The starting design is a helical minibinder of 92 residues that rests its second and third helices against the target, 4-oxalocrotonate tautomerase from Fulvimarina manganoxydans. All structures and binding outcomes described here come from computation, not from experiment.

Target sequence: MPFIHVRYSGESLSVKAIEALRSTILDEMASTMHKVRDLTSVLIERVEGADWTVGGTIRMSAAHVEAIVTAGTNSEAEKAAFIAAVYGRLAELFGPNLSEATYVVVREVPSVSWGYGGRTQEARRLERDGAKA

Starting sequence: GGGKLSKEEVREIIEEQIEEFEEYEEEIEEELKKKGSDSLKRLLRSVRFHKRLLEEMLKDVDDGEVDEDDEEFLRLEGRMLRRVKEYLEKIR

Structure prediction before any mutation:
């Protein structure tokens, strides 16, 4: 049930490149992070203009990825593998000009503090656990 | 705009760009034999990735009309080829 937001600067990515990035995120969320593919939400957007800086300098090829997941549902190894795979795809897409100050962030949110369909992840967990009991 | 390309023109551009990426792929592989480099390994992956995108487009070029997204893609791949060239020139 994760939400992933990608922002990038510089030249537009082609439709094919966007599709490749989206597919990597979906596949890694399913296979590495063990999330439900059909509930994985991905937003990819380009930041126009010269507002993106690294070290105070305008950077024409940089990205930022925030992946929101429920806290306590992923190991350190799973998060590290996701971060590496998504950064690797970005490096492939942007080529040699991609800033190494491209951050892939796994934001872990307490189960009571977010949800989908108007219900918290905690409420959904309790329903699952109650049904098993 | 006024740059609508025929399917044959698109195919020719794709084939030329694939050849250019292949030439850079070979050059990078030779440089890696001389001197191991994480940045060259990353560049090689990028060159191979863009070559694959072009190869997939080549398989589909006859399936529909050439559109603005196709023309934009080819222009962006041309810019990627220039970035690869410039990078390789810097490390010589």

The binder covers two stretches of the target, each part helix and part loop: Glu11 to Ala20, and Arg89 to Glu100. Helix 2 lies mostly along the latter, with the binder's Ser46 and His50 hydrogen bonding to the target's backbone, while helix 3 touches both. Each candidate edits the binder and is compared with the incumbent, the best design so far, which at first is the starting design.

The binder's Arg79 lies against the target's Glu11 and forms a salt bridge with it. What comes of changing arginine 79 to phenylalanine? Computed binding goes down sharply. The ring only grazes Glu11 and has no charge to offer it, so the lost salt bridge is the likely cost.

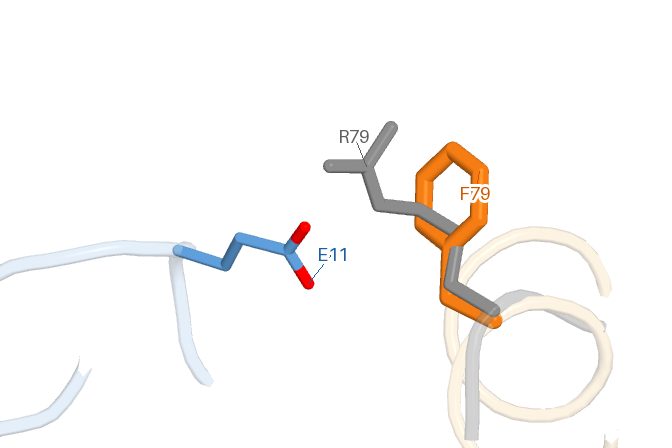
Arginine 79 to phenylalanine beside the target's Glu11, with the old side chain gray, the new one orange and target residues blue. Throughout, dashed lines are the polar contacts of just the one model drawn; a bond that most other predictions lack is treated as absent in the text.

Phe49 of the binder contacts the target's Ala20, Arg89, Glu92 and Leu93, and the binder's Leu76 touches the target's Ser14. How does a candidate fare with phenylalanine 49 to leucine and leucine 76 to tyrosine? Its computed binding goes down. The smaller Leu49 gives up Ala20, while Tyr76 moves to the target's Leu13 and hydrogen bonds to the backbone of Leu93. The binder's Asp60 also gains a salt bridge with the target's Lys16. Neither edit can be blamed alone.

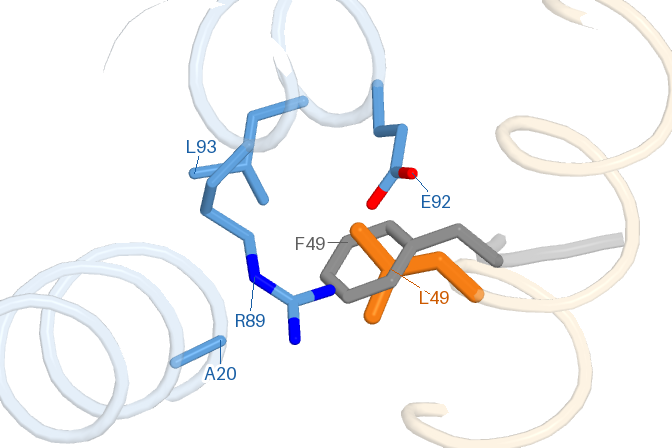
Phenylalanine 49 to leucine, with the target's Ala20, Arg89, Glu92 and Leu93.

On helix 2, Met57 leans on the target's Lys16. What does methionine 57 to tyrosine do? It brings computed binding down. Tyr57 still meets Lys16, but the binder's Asp69 loses touch with the target's Val15. A rigid ring may fit here less easily than flexible methionine, nudging the neighboring helix away.

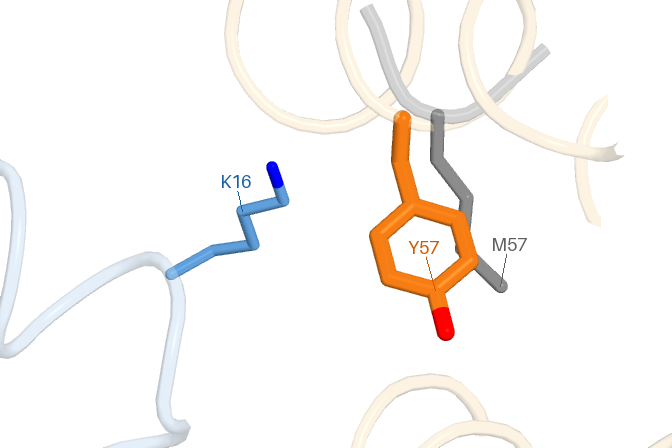
Methionine 57 to tyrosine, next to the target's Lys16.

The binder's Glu68 has no lasting contact with the target, whereas its Leu76 rests on the target's Ser14. What if glutamate 68 to glutamine is combined with leucine 76 to tyrosine? Down goes computed binding. Gln68 stays clear of the target too, and Tyr76 again reaches the target's Leu13 and the Leu93 backbone. Suspicion falls on the tyrosine in these surroundings, although the removed charge could also matter.

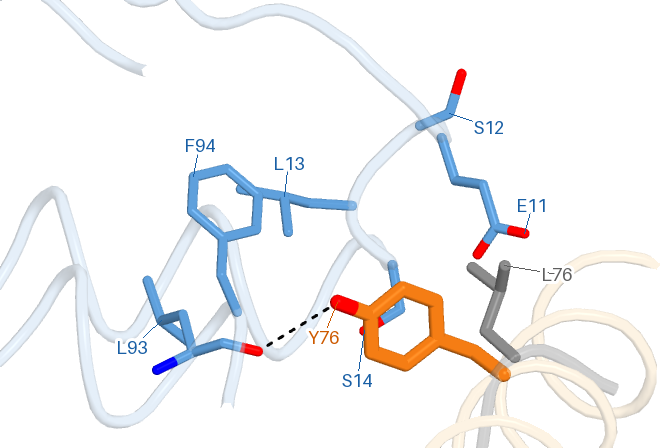
Leucine 76 to tyrosine, among the target's Glu11 to Ser14, Leu93 and Phe94.

Arg83 of the binder forms a salt bridge with the target's Glu11 and touches Asn97. How does arginine 83 to glutamine work alongside leucine 76 to tyrosine, at the Ser14 contact? Computed binding goes down with this pair. Tyr76 makes the same contacts as before, and Gln83 touches the target's Pro96 instead of its former partners. Leaving Glu11 less well paired plausibly hurts, but that effect cannot be separated from the tyrosine's.

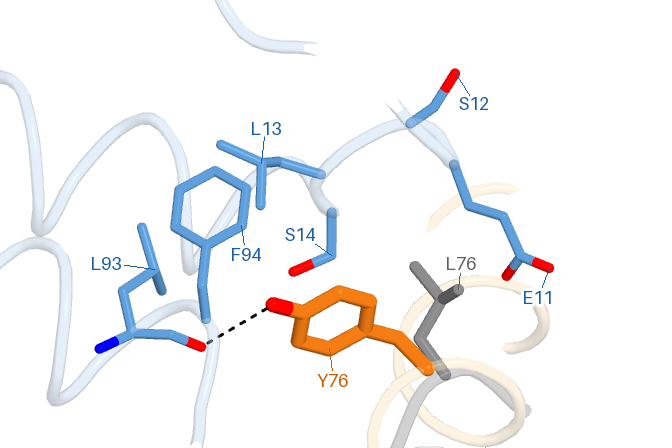
Leucine 76 to tyrosine, shown with the target's Glu11 to Ser14, Leu93 and Phe94.

The binder's Met80 sits against the target's Phe94 and Gly95. What follows from methionine 80 to histidine? The result is a drop in computed binding. His80 merely brushes the target from Glu92 to Gly95, suggesting that a short, polar ring cannot follow this surface as a pliable, nonpolar chain does.

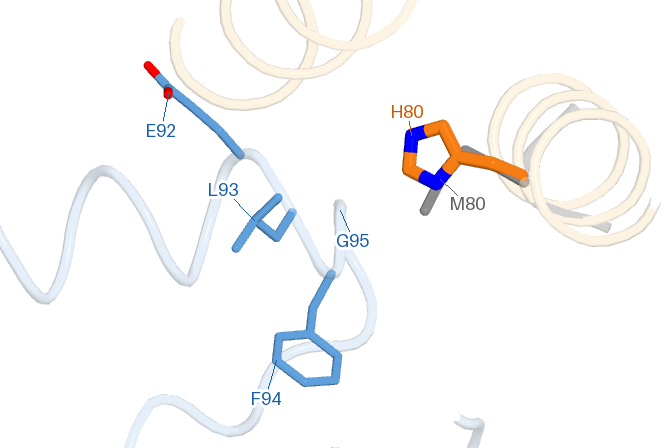
Methionine 80 to histidine, facing the target's Glu92 to Gly95.

Phe49 covers the target's Ala20, Arg89, Glu92 and Leu93, and the binder's Arg83 engages Glu11 and Asn97. What happens with phenylalanine 49 to tyrosine plus arginine 83 to histidine? Computed binding goes down steeply, and the candidate cannot be placed reliably on the target. There are no new contacts to read. A hydroxyl added to a close-fitting ring and a shortened, mostly neutral partner for Glu11 could each contribute.

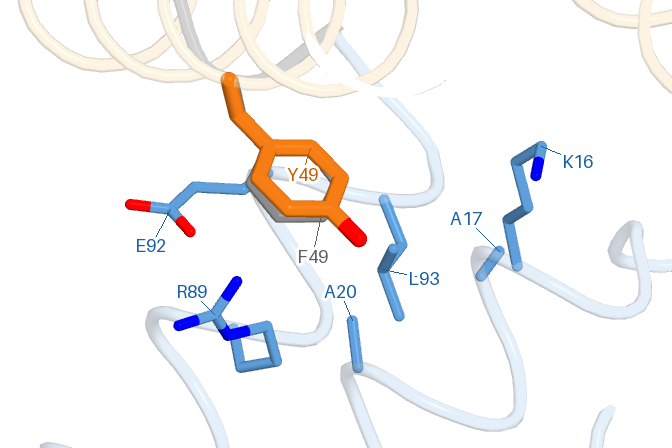
Phenylalanine 49 to tyrosine, overlaid on the earlier design's pose near the target's Ala20, Arg89, Glu92 and Leu93.

Leu76 offers the target's Ser14 only a nonpolar surface. What is the effect of leucine 76 to glutamate? Computed binding stays about level, and the incumbent remains. Glu76 touches the target's Leu13 and hydrogen bonds to both the side chain and backbone of Ser14, while the binder's Asp69 bonds to the backbone of Val15 and Lys16. However, the binder's Phe49 leaves Ala20 and Arg89, and its Arg52 moves away from the like-charged Arg89. The gains and losses may simply cancel.

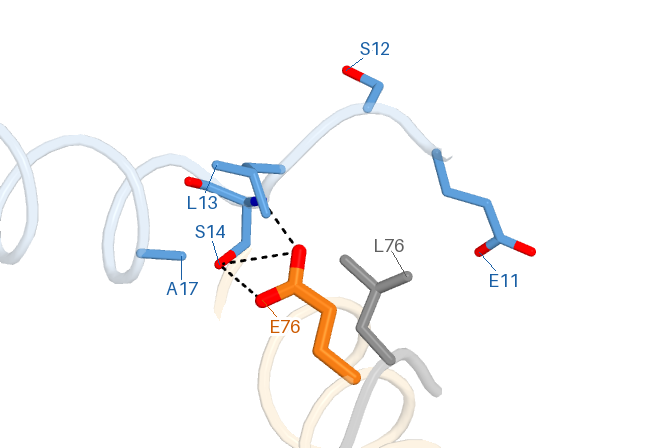
Leucine 76 to glutamate, with the target's Glu11 to Ser14 and Ala17.

The binder's Glu72 just skims the target's Ser12. Where does glutamate 72 to asparagine lead? It leaves computed binding essentially unchanged and is not kept. The shorter Asn72 makes no stable contact, so the original touch probably contributes little.

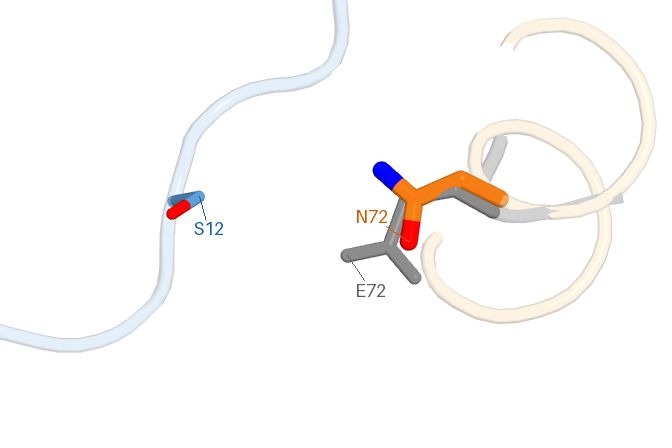
Glutamate 72 to asparagine, near the target's Ser12.

On helix 3, Phe73 lies against the target's Ser14 and Lys16, and Tyr87 against its Pro96. How do phenylalanine 73 to histidine and tyrosine 87 to alanine fare together? Computed binding goes up, and this candidate becomes the incumbent. His73 keeps both contacts and adds a hydrogen bond to Ser14, while little Ala87 still reaches Pro96. The binder's Asp69 now touches Ser14 and bonds to the backbone of Val15 and Lys16, though Leu76 loses Ser14. A polar ring may suit this polar patch, or less bulk at 87 may let the helix settle. Neither edit is tested alone.

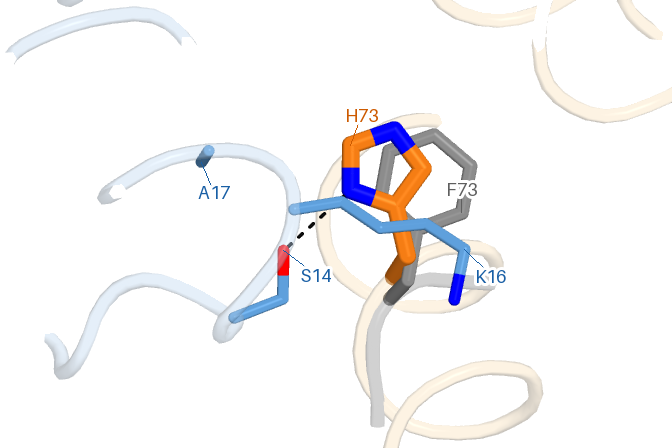
Phenylalanine 73 to histidine, beside the target's Ser14, Lys16 and Ala17.

In this incumbent, Phe49 contacts the target's Glu92 and Leu93. What does phenylalanine 49 to leucine do by itself? Computed binding hardly moves, so phenylalanine stays. Leu49 holds both contacts and adds the target's Arg89. Elsewhere the binder's Leu53 and Leu76 gain contacts, while Met57 and Asp69 lose some. The position seems to need hydrophobic bulk, but not necessarily a ring.

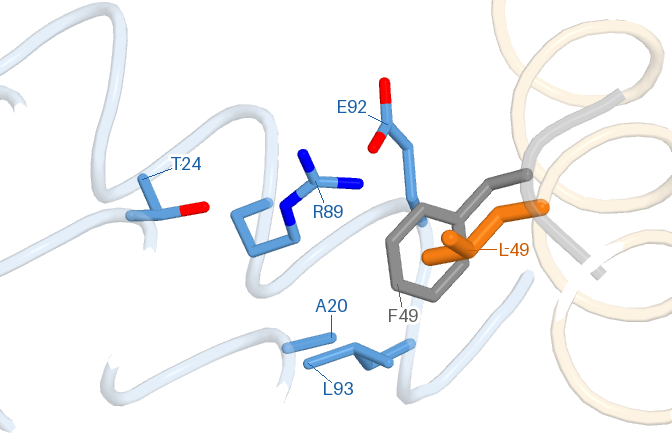
Phenylalanine 49 to leucine, with the target's Ala20, Thr24, Arg89, Glu92 and Leu93.

One helical turn along, Leu53 makes only light contact with the target's Ala20. What results from leucine 53 to lysine? Computed binding goes far down, with no dependable model of the complex. The edit may force a charge into a sheltered space, and the target's nearby Lys16 could add repulsion.

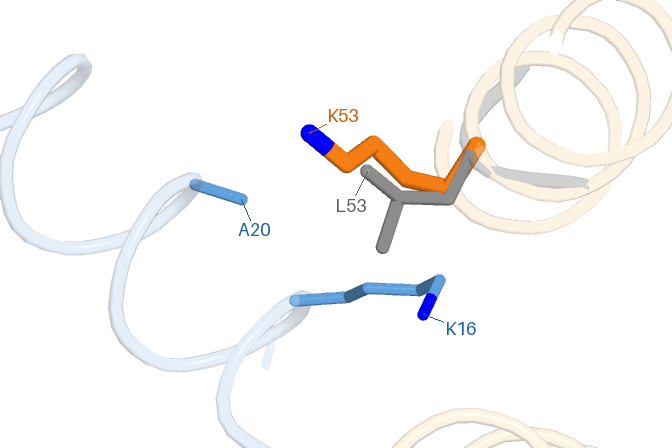
Leucine 53 to lysine, overlaid on the earlier design's pose by the target's Lys16 and Ala20.

The binder's His50 touches the target's Leu93 and hydrogen bonds to the backbone of Glu92 and Leu93, and its Met80 meets Phe94 and Gly95. What about histidine 50 to tyrosine with methionine 80 to valine? Computed binding takes a large step down, and the binder's placement becomes uncertain. Tyrosine is probably too long to reproduce those bonds, and valine may be too short to replace methionine. Either could be responsible.

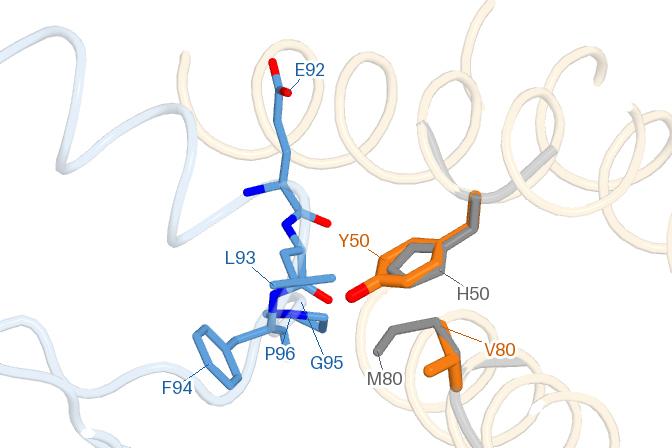
Histidine 50 to tyrosine and methionine 80 to valine, overlaid on the earlier design's pose along the target's Glu92 to Pro96.

With Phe49 on the target's Glu92 and Leu93, and the binder's Leu53 grazing Ala20, what do phenylalanine 49 to tyrosine and leucine 53 to glutamate bring? They send computed binding sharply down. Tyr49 keeps the old contacts, but Glu53 scarcely reaches the target's Lys16 and forms no salt bridge. The binder's His50, Met57 and Asp69 lose their packing against Leu93, Lys16 and Ser14, respectively. Position 53 may dislike charge of either sign, though the tyrosine could share the blame.

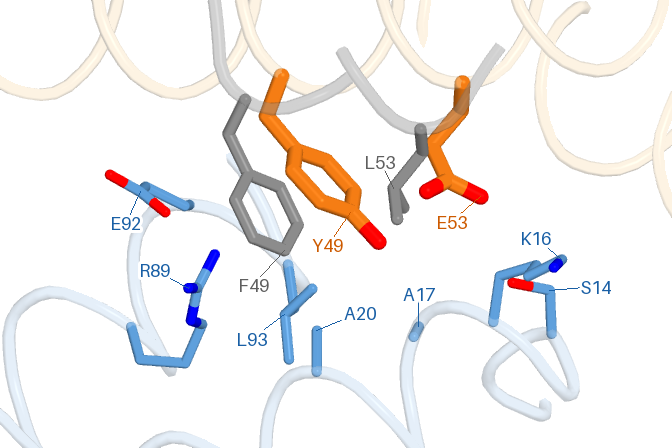
Phenylalanine 49 to tyrosine and leucine 53 to glutamate, with the target's Lys16, Ala20, Arg89, Glu92 and Leu93.

How does phenylalanine 49 to asparagine play out at that same contact with the target's Glu92 and Leu93? Computed binding goes down heavily, and no trustworthy pose emerges. Since leucine is tolerated here, the likely problem is that a small, polar amide cannot supply the hydrophobic cover that Leu93 needs.

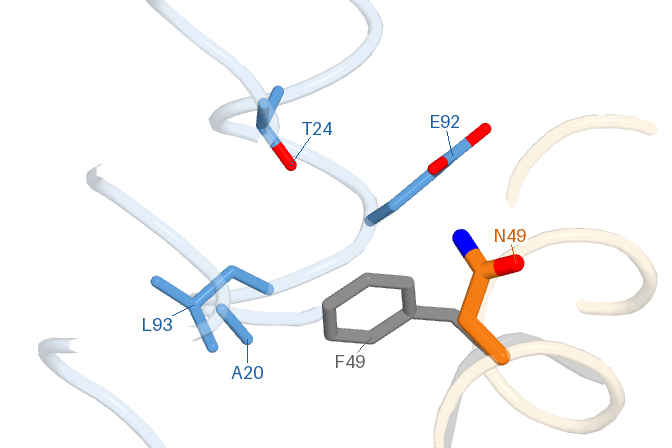
Phenylalanine 49 to asparagine, overlaid on the earlier design's pose near the target's Ala20, Thr24, Glu92 and Leu93.

The incumbent's Leu76 rests on the target's Leu13. What does leucine 76 to tyrosine do with His73 and Ala87 present? Computed binding goes up, making this the new incumbent. Tyr76 contacts the target's Leu13, Ser14 and Ala17 and hydrogen bonds to the backbone of Leu93, linking the two stretches. The binder's Glu72 and Arg79 gain bonds to the backbone of Val15 and Ser12, respectively, and Arg83 packs against Glu11. In exchange, the binder's His50 gives up Leu93 and its Asp69 leaves Ser14.

The earlier Tyr76 candidates made the Leu93 bond too, but lacked the Ser14 and Ala17 contacts. His73 and Ala87 may let the ring seat more fully, although those earlier candidates each carried a second edit that clouds the comparison.

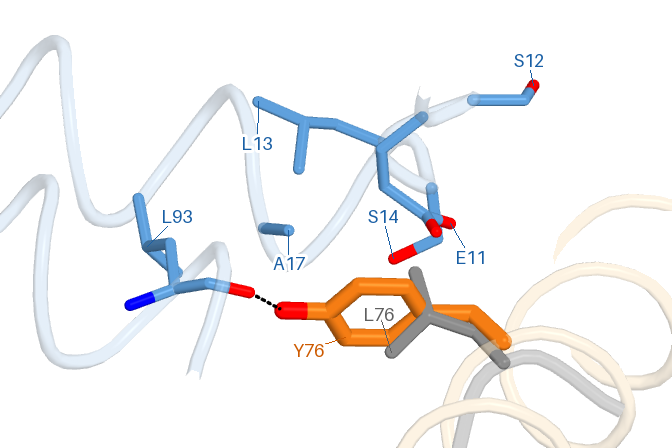
Leucine 76 to tyrosine, among the target's Glu11 to Ser14, Ala17 and Leu93.

The binder's Asp38 makes no sustained contact, and its Phe49 now touches the target's Arg89, Glu92 and Leu93. What comes of aspartate 38 to glutamate with phenylalanine 49 to leucine? Computed binding is much the same, and neither edit is kept. Glu38 stays off the target, and Leu49 again appears an adequate substitute, retaining the ring's contacts. The binder's Asp70 loses a salt bridge with the target's Lys16, and its Glu72 a bond to Val15, at little apparent cost.

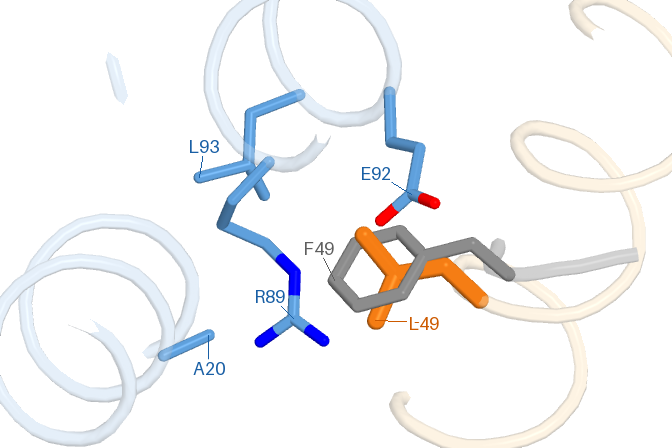
Phenylalanine 49 to leucine, against the target's Ala20, Arg89, Glu92 and Leu93.

The best design overall thus carries phenylalanine 73 to histidine, leucine 76 to tyrosine and tyrosine 87 to alanine. Its computed binding is far above that of the starting design, and its interface is predicted with confidence.

Final sequence: GGGKLSKEEVREIIEEQIEEFEEYEEEIEEELKKKGSDSLKRLLRSVRFHKRLLEEMLKDVDDGEVDEDDEEHLRYEGRMLRRVKEALEKIR

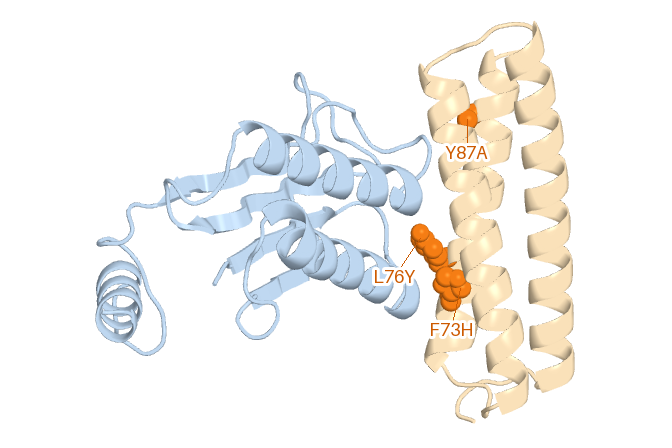
The whole final complex, with the target pale blue, the binder pale orange and the side chains that differ from the start as orange spheres.

For this target, the predictions favor a nonpolar center with polar partners around it. On the binder, that means phenylalanine or leucine at 49 over the target's Leu93, leucine beside it at 53, and flexible methionines at 57 and 80, against the target's Lys16 and its Phe94 and Gly95. They favor arginine at 79, and probably at 83, for the target's Glu11. Histidine at 73 bonding to the target's Ser14, together with alanine at 87 on Pro96, provides a setting in which tyrosine at 76 can usefully span the site. The binder's Ser46 and His50 keep their bonds to the target's Glu92 backbone, and its Arg42 keeps a salt bridge with Glu100, though none of these is tested alone.

The predictions argue against a small polar residue at 49, lysine at 53, tyrosine at 57, histidine at 80 and phenylalanine at 79. Tyrosine at 49 or 50, glutamate at 53, valine at 80 and shorter residues at 83 are also suspect, on the weaker evidence of paired edits.